# Mutating a minibinder against nucleoside diphosphate kinase

The target is nucleoside diphosphate kinase from Neoptera.

Target sequence: MADNKERTFIMVKPDGVQRGLVGEIIQRFEKKGFKLVALKFTWPSEELLQKHYSDLSSKPFFPGLVKYMSSGPVVPMVWEGLNVVKTGRQILGATNPADSLPGTIRGDLCIQVGRNIIHGSDAVDSAKKEIDLWFTEKEVVGWTQAAENWIYE

Starting binder: SLKARKLRILQDMANAAYAEYIALHEMLKETDSKKRKKRIKEEMEEYSEIVAELKQMQKEVRQ

Predicted structure:
Amino acid sequence: MADNKERTFIMVKPDGVQRGLVGEIIQRFEKKGFKLVALKFTWPSEELLQKHYSDLSSKPFFPGLVKYMSSGPVVPMVWEGLNVVKTGRQILGATNPADSLPGTIRGDLCIQVGRNIIHGSDAVDSAKKEIDLWFTEKEVVGWTQAAENWIYE
Amino acid sequence: SLKARKLRILQDMANAAYAEYIALHEMLKETDSKKRKKRIKEEMEEYSEIVAELKQMQKEVRQ
């Protein structure tokens, strides 16, 4: 029940990269006490994005949407910790920045919904699927955080 | 040059519509209310129609 090893998928989208917000985003997760277990800077293929956005695959504009989303590099990440899926979404703020509270990533750093800079998994099951899609097992790092006893009892 | 300018502007509009559509799709997953979901789906359909019109305009410019 209390699962300190829960993982979520967090990705800085192309607009977040272009705005130079990667470091700020990483810092917010680290300050909360979550453990980084995977990170890469990558320009995703259309094939990868077709799988990531497969819910939209029946739409006539899907090829154009995929081409747009592959137009720049992204920073996928995996974060680990207690309730990280739910808490990660709280750190992000609402998808629409206008509805996001101050203190959240989107509330502090975004204005328009079409430029909301970041993606986070909405559930543990979707996090597992997204992690498996974007990372190999080798790319996910097992390590022990020395501060663990200061973060968790 | 005119043709190229028209195609660039139309593509910028299409890209803006794609960004809105993706964001609305994400909002749909966050929303529990049937009323709010219906409104989000209606907006997504509006952007779908906008994209279809923009693509037709691009096709006509290329001809």
């Amino acid at each position: 029940m209390a699962d300190n090893k829960e993982r979520t998928f967090i990705m800085v989208k192309p607009d977040g990269v272009q705005r130079g917000l990667v470091g700020e985003i990483i810092q917010r997760f680290e300050k909360k006490g979550f453990k980084l277990v995977a990170l890469k800077f990558t320009w995703p293929s259309e094939e990868l994005l077709q799988k990531h956005y497969s819910d939209l695959s029946s739409k006539p504009f899907f090829p154009g949407l995929v081409k747009y989303m592959s137009s720049g590099p992204v920073v996928p990440m995996v974060w680990e910790g207690l309730n990280v899926v739910k808490t990660g979404r709280q750190i992000l703020g609402a998808t629409n920045p206008a509805d996001s509270l101050p203190g959240t990533i989107r509330g502090d750093l975004c204005i328009q919904v079409g430029r909301n800079i970041i993606h986070g998994s909405d559930a543990v099951d979707s996090a597992k699927k997204e992690i498996d899609l974007w990372f190999t097992e080798k790319e996910v790092v097992g390590w022990t955080q020395a501060a663990e006893n200061w973060i968790y009892e | 040059s005119l043709k190229a300018r028209k195609l660039r502007i139309l593509q910028d509009m299409a890209n803006a519509a794609y960004a809105e559509y993706i964001a609305l799709h994400e909002m749909l997953k966050e929303t529990d209310s049937k009323k709010r979901k219906k409104r989000i789906k209606e907006e997504m359909e509006e952007y779908s129609e906008i994209v279809a019109e923009l693509k037709q305009m691009q096709k006509e410019v290329r001809q």

All structures and binding effects described here are computed predictions rather than measurements.

## Trial 1: Ala19 to Tyr, Glu26 to His

Q: Binder Ala19 rests against target Tyr68 and Gly114, while binder Glu26 grazes a polar patch including target Lys13 and Arg106. Are tyrosine at 19 and histidine at 26 a predicted gain, loss, or wash?

A: A large loss, with no reliable bound arrangement. Tyrosine may be too big for alanine's space, though either mutation could be responsible. The starting design remains the current lead.

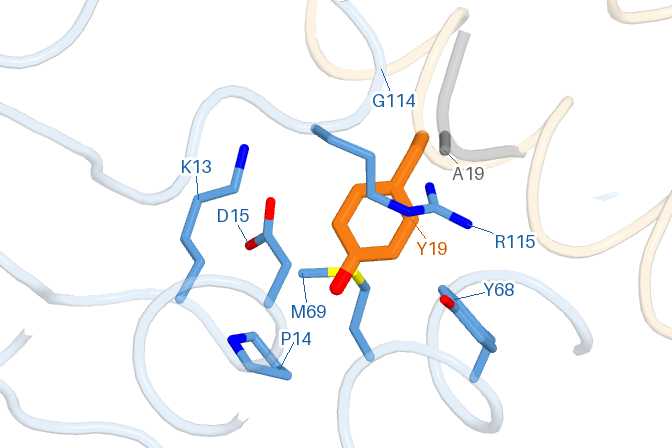
Ala19 to Tyr, with the old side chain gray, the new one orange, and target residues including Tyr68 and Gly114 blue. Here and below, any dashes link polar atoms that lie close in one sampled model; a bond that most other predictions lack is treated as absent in the text.

## Trial 2: His25 to Phe

Q: Binder His25 lies against target Leu56. Does phenylalanine improve predicted binding?

A: No, it is neither better nor worse. The ring meets target Asp55 and Leu56, but binder Lys29 loses its salt bridge to that aspartate, perhaps cancelling the added packing.

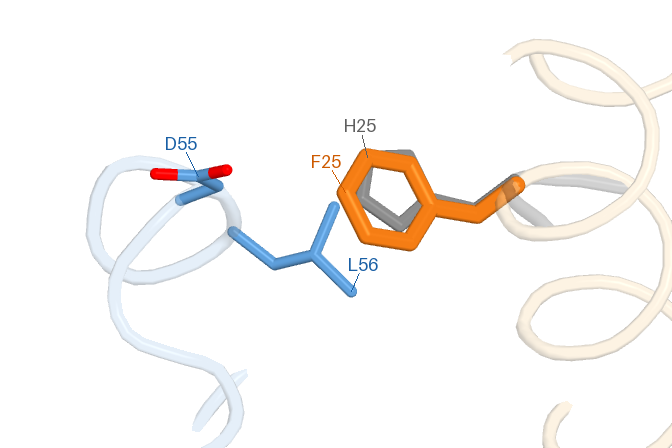
His25 to Phe, beside target Asp55 and Leu56.

## Trial 3: Ala19 to Ile, Ser48 to Phe

Q: Binder Ala19 touches target Tyr68 and Gly114, and Ser48, on the binder's second helix, touches target Phe61. With both enlarged, is this a poorer binder than the current lead?

A: Yes, it is predicted to be poorer, and its placement is uncertain. Either larger side chain might crowd the target.

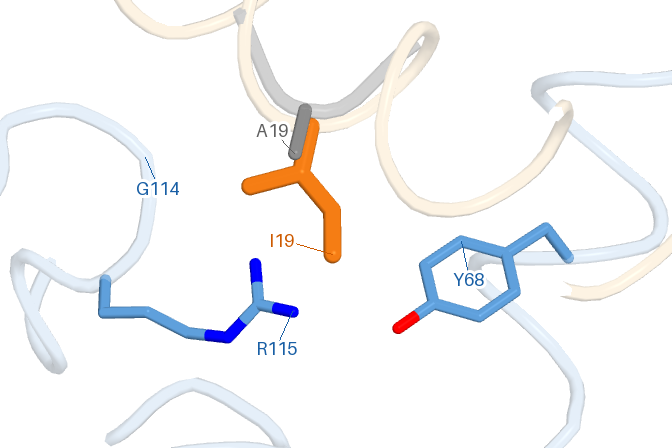
Ala19 to Ile, with target Tyr68, Gly114 and Arg115.

## Trial 4: Asp32 to Glu

Q: Binder Asp32 sits in a loop with no lasting target contact. A quick check on glutamate: gain, loss, or wash?

A: A predicted wash. Glutamate keeps the charge and likewise finds no steady partner.

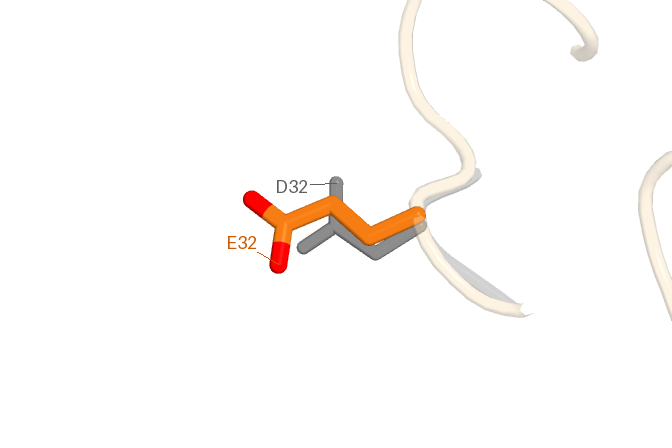
Asp32 to Glu, with no target residue close enough to draw.

## Trial 5: Tyr18 to Ile, Tyr21 to Arg

Q: On the binder's first helix, Tyr18 covers target Phe61, Gly64, Leu65 and Tyr68, and Tyr21 meets target Leu56 and Phe61. Does replacing both rings improve binding?

A: No, a large regression is predicted, with no dependable pose. Losing a broad ring and adding a charge probably suits this hydrophobic patch poorly.

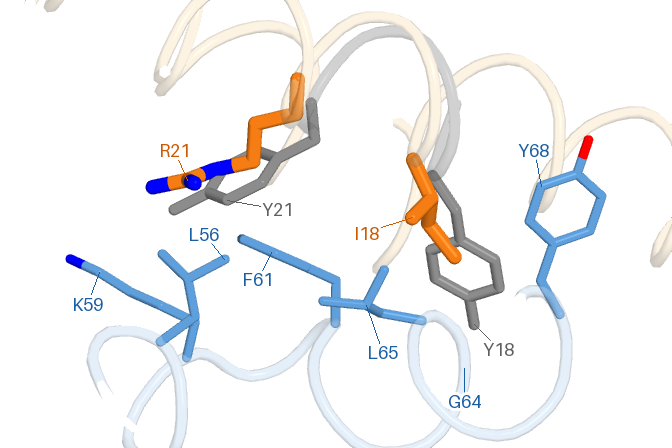
Tyr18 to Ile and Tyr21 to Arg, with target Leu56, Phe61, Leu65 and Tyr68.

## Trial 6: Asn15 to Asp, Glu26 to Gln

Q: Binder Asn15 leans on target Tyr68, and binder Glu26 skims the polar patch. Does exchanging amide and acid make a poorer binder than the current lead?

A: No, an equivalent one is predicted. Binder Asp15 keeps target Tyr68 and binder Gln26 settles against target Thr95, while the salt bridge to target Asp55 disappears. Both mutations preserve shape, which may explain the tolerance.

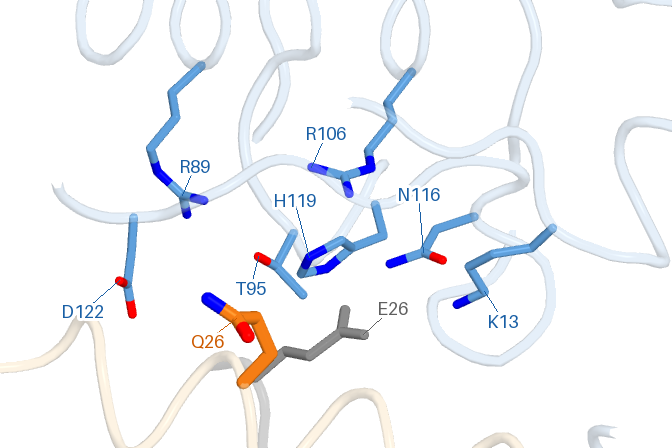
Glu26 to Gln, with target Lys13, Thr95, Arg106 and His119.

## Trial 7: Glu20 to Leu, Ala23 to Gly

Q: Binder Glu20 brushes target Val113 and Gly114, and binder Ala23 sits on that valine. Are leucine and glycine a gain, loss, or wash?

A: A computed wash. Binder Leu20 gains target Gly114 and binder Met27 reaches target Val113, possibly offsetting the packing that glycine gives up.

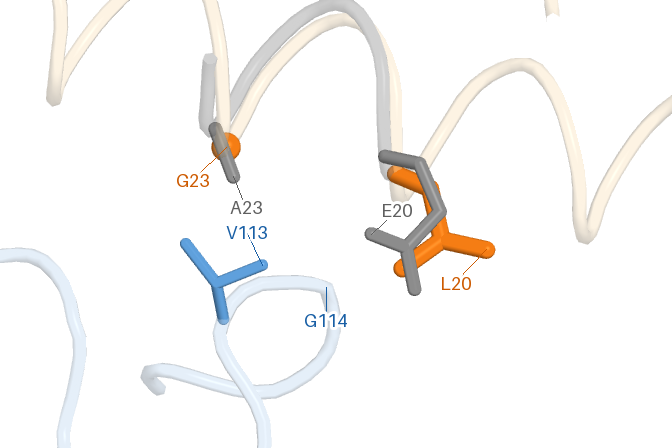
Ala23 to Gly and Glu20 to Leu, near target Val113 and Gly114.

## Trial 8: Ala16 to Asp, His25 to Trp

Q: Binder Ala16 has no steady partner, and binder His25 touches target Leu56. Do aspartate and tryptophan improve binding?

A: Yes, an improvement is predicted, and both enter the current lead. Binder Asp16 forms a salt bridge with target Arg115, and the broad tryptophan ring spans target Tyr53, Asp55 and Leu56, although binder Lys29 loses its salt bridge. The gain could come from charge pairing, wider packing or both.

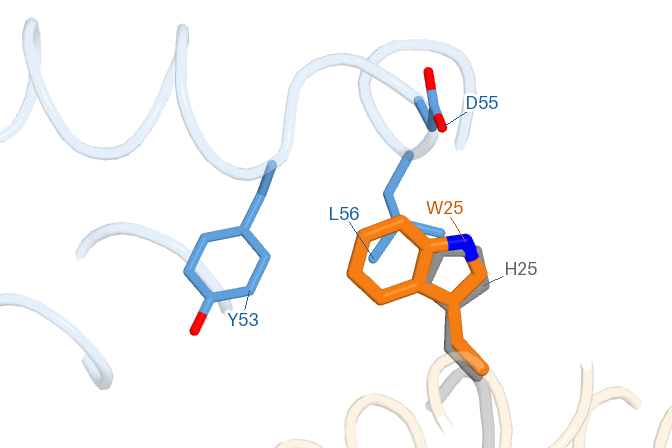
His25 to Trp, with target Tyr53, Asp55 and Leu56.

## Trial 9: Tyr21 to Leu

Q: Binder Tyr21 contacts target Leu56 and Phe61. Is the leucine variant a poorer binder than the current lead?

A: No, it is predicted to be better and becomes the current lead. Leucine keeps only target Phe61, which gains binder Ser48 as a neighbour and loses binder Val51. Binder Ile22 also reaches target Tyr68. A smaller hydrophobic side chain may let the helix seat more comfortably.

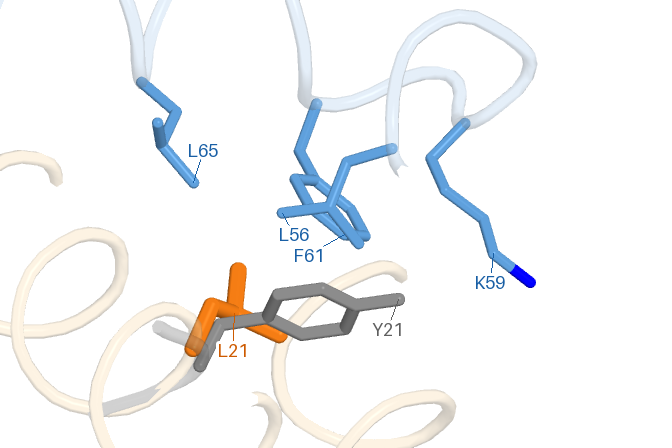
Tyr21 to Leu, with target Leu56, Lys59, Phe61 and Leu65.

## Trial 10: Asn15 to Trp, Trp25 to Tyr

Q: Binder Asn15 touches target Tyr68, and binder Trp25 lies over target Asp55 and Leu56. Is this pair of mutations a gain, loss, or wash?

A: A predicted loss. Binder Trp15 adds target Ser71, while binder Tyr25 touches target Tyr53 and hydrogen-bonds to target Asp55. These added contacts do not explain the decline.

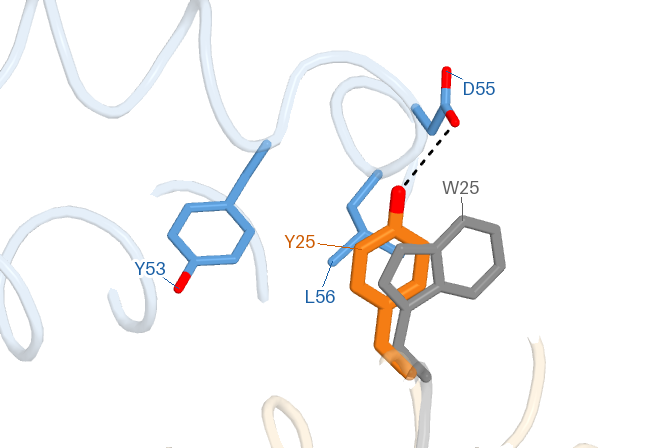
Trp25 to Tyr, beside target Tyr53, Asp55 and Leu56.

## Trial 11: Asn15 to Met

Q: Binder Asn15 rests on target Tyr68. Does methionine improve binding?

A: No, a large regression is predicted. Methionine touches the same tyrosine, so contacts offer no explanation. The position may prefer a short polar side chain, consistent with the tolerated aspartate.

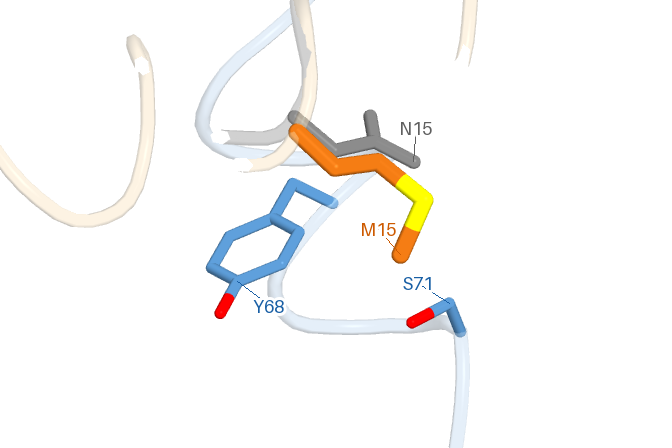
Asn15 to Met, near target Tyr68 and Ser71.

## Trial 12: Leu21 to Trp, Glu30 to Trp

Q: Binder Leu21 meets target Phe61, while binder Glu30 forms a salt bridge with target Arg89 and hydrogen-bonds to target Thr95, including its backbone. Does tryptophan at both make a poorer binder than the current lead?

A: Yes, a far poorer one is predicted. Binder Trp30 lies against target Arg89 and Asp122 without those polar bonds. Binder Trp21 adds target Leu56 and Lys59, but binder Ile22 and Trp25 lose contacts. Both lost bonds and crowding plausibly contribute.

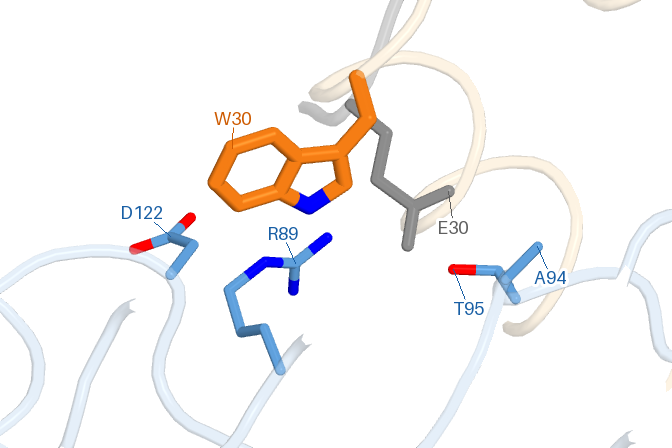
Glu30 to Trp, with target Arg89, Thr95 and Asp122.

## Trial 13: Arg5 to Glu, Lys41 to Glu

Q: Binder Arg5 and Lys41, one on each helix, make no steady target contact. Is reversing both charges a gain, loss, or wash?

A: A predicted gain, and both join the current lead. Neither glutamate finds a steady partner, so contacts do not explain it. Longer-range electrostatics or an effect on the binder's fold might.

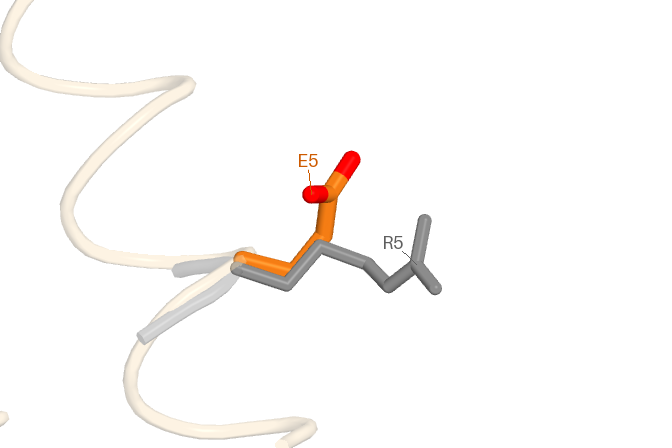
Arg5 to Glu, with no target residue near enough to show.

## Trial 14: Ala23 to His, Met27 to Ser

Q: Binder Ala23 touches target Val113, and binder Met27 touches target Thr95. Do histidine and serine improve binding?

A: No, the modelled regression is large. Histidine hydrogen-bonds to the backbone of target Val113 and reaches target Gly114, and binder Glu30 presses on target Arg89, but serine scarcely reaches the threonine. Lost methionine packing or histidine's bulk may outweigh the additions.

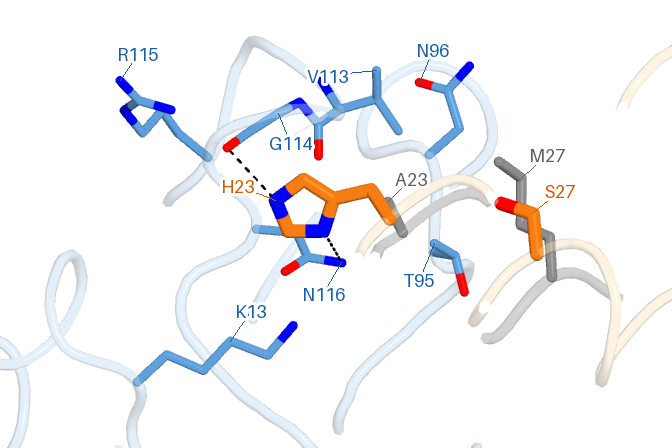
Ala23 to His and Met27 to Ser, with target Thr95, Val113 and Gly114.

## Trial 15: Tyr18 to Val

Q: Binder Tyr18 lies across target Gly64, Leu65 and Tyr68. Is the valine variant a poorer binder than the current lead?

A: Yes, it is predicted to be much poorer. Valine keeps those neighbours but probably covers them less fully. Binder Ile22 loses target Tyr53, and a new salt bridge from binder Lys29 to target Asp122 does not compensate.

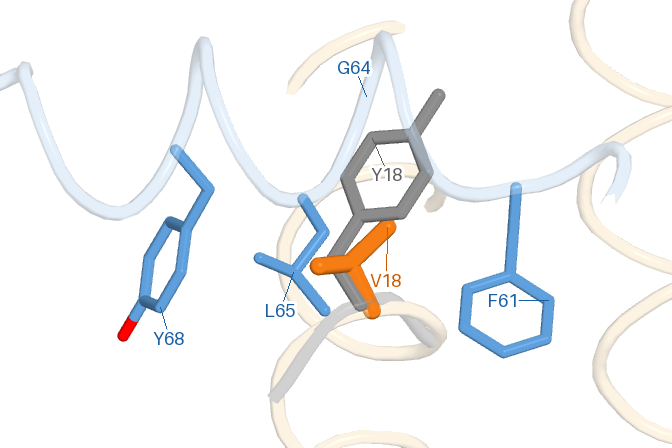
Tyr18 to Val, with target Phe61, Gly64, Leu65 and Tyr68.

## Trial 16: Asn15 to Gly, Ala19 to Gly

Q: Binder Asn15 and Ala19 both touch target Tyr68, and the alanine also meets target Gly114. Is glycine at both a gain, loss, or wash?

A: A predicted loss. Both glycines only graze the target, although binder Glu20 gains target Gly114 and binder Lys29 pairs with target Asp122. Thinner packing and a more flexible helix are plausible causes.

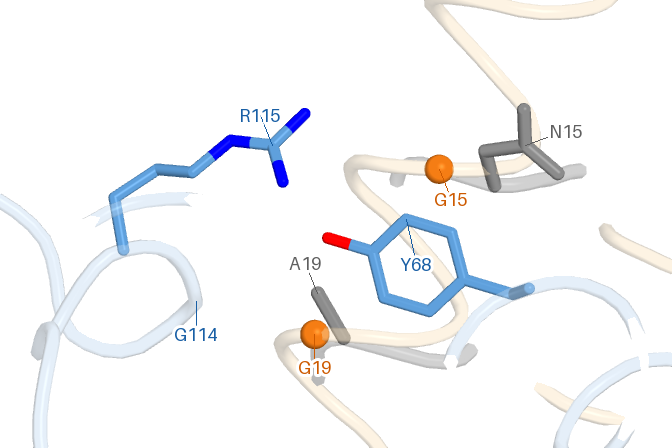
Ala19 to Gly and Asn15 to Gly, near target Tyr68, Gly114 and Arg115.

## Trial 17: Trp25 to Ile

Q: Binder Trp25 spans target Tyr53, Asp55 and Leu56. Does isoleucine improve binding?

A: No, a regression is predicted. Isoleucine retains only target Leu56, and binder Ile22 also loses target Tyr53. This surface seems to reward a broad ring over hydrophobicity alone.

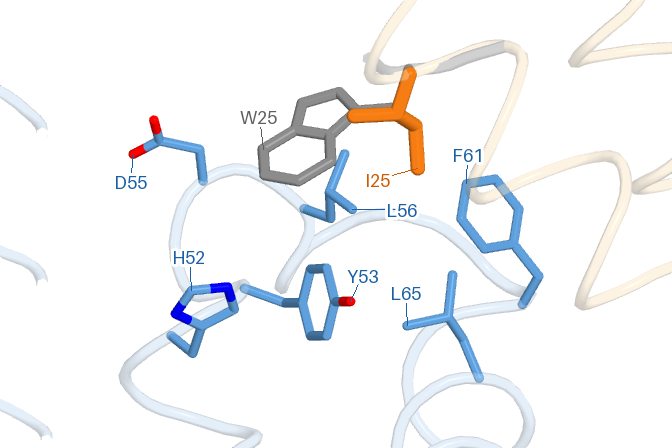
Trp25 to Ile, with target Tyr53, Asp55 and Leu56.

## Trial 18: Met27 to Ser, Ser48 to Tyr

Q: Binder Met27 contacts target Thr95, and binder Ser48 contacts target Phe61. Does shrinking one and enlarging the other make a poorer binder than the current lead?

A: Yes, a far poorer one is expected. Tyrosine keeps target Phe61 and binder Lys29 meets target Asp122, but serine hardly reaches the threonine. Both variants with binder Ser27 fare very badly, suggesting that methionine matters, though neither isolates it.

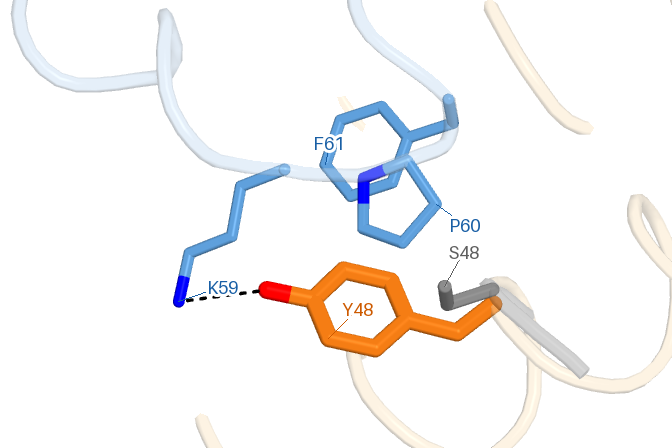
Ser48 to Tyr, beside target Lys59, Pro60 and Phe61.

## Trial 19: Glu20 to Ala, Leu21 to Phe

Q: Binder Glu20 skims target Val113 and Gly114, and binder Leu21 rests on target Phe61. Are alanine and phenylalanine a gain, loss, or wash?

A: A large predicted loss. Alanine grazes target Gly114, and phenylalanine adds target Leu56 and Lys59. Binder Met27 and Val51 gain contacts, but binder Ile22 loses target Tyr68. That contact is also absent with tyrosine or tryptophan at 21, so a ring here may unseat the helix.

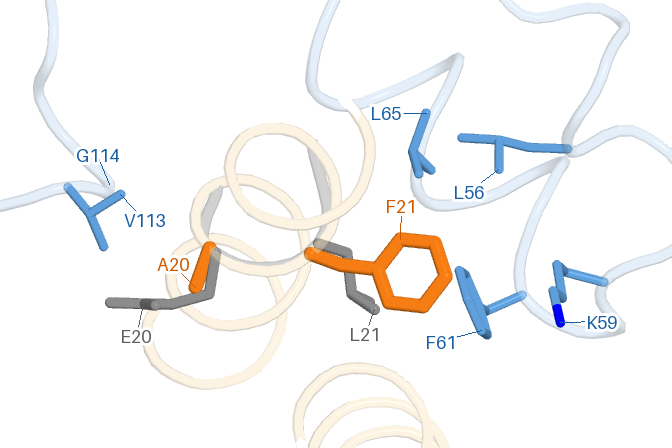
Leu21 to Phe and Glu20 to Ala, with target Leu56, Lys59, Phe61 and Gly114.

## The final design and what the target wants

The best design comes from trial 13 and carries Arg5 to Glu, Ala16 to Asp, Tyr21 to Leu, His25 to Trp and Lys41 to Glu. It is predicted to bind far better than the start, with a confidently modelled interface.

Final binder: SLKAEKLRILQDMANDAYAELIALWEMLKETDSKKRKKRIEEEMEEYSEIVAELKQMQKEVRQ

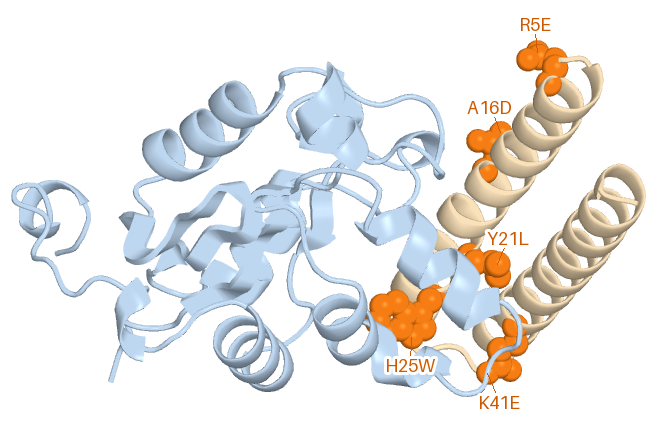
The final complex, with the target pale blue, the binder pale orange and the mutated side chains as orange spheres.

The predictions favor a first helix that covers the target's hydrophobic patch. On the binder, that means a broad ring at 18 over target Gly64, Leu65 and Tyr68, leucine at 21 against target Phe61, and tryptophan at 25 across target Tyr53, Asp55 and Leu56. Binder Ile22, never mutated, sits centrally against target Tyr53, Leu65, Tyr68 and Met69.

Around this core, they favor a short polar residue at binder position 15. Paired mutations give less certain support for small residues at 19, 23 and 48, aspartate at 16 facing target Arg115, methionine at 27 and glutamate at 30 beside target Thr95, and glutamates at 5 and 41 outside the interface.

The predictions disfavor aromatic rings at binder position 21, long hydrophobic side chains at 15, and smaller aliphatic replacements at 18 or 25. More tentatively, they argue against bulk at 19, 23, 30 or 48, serine at 27, and glycine at both 15 and 19.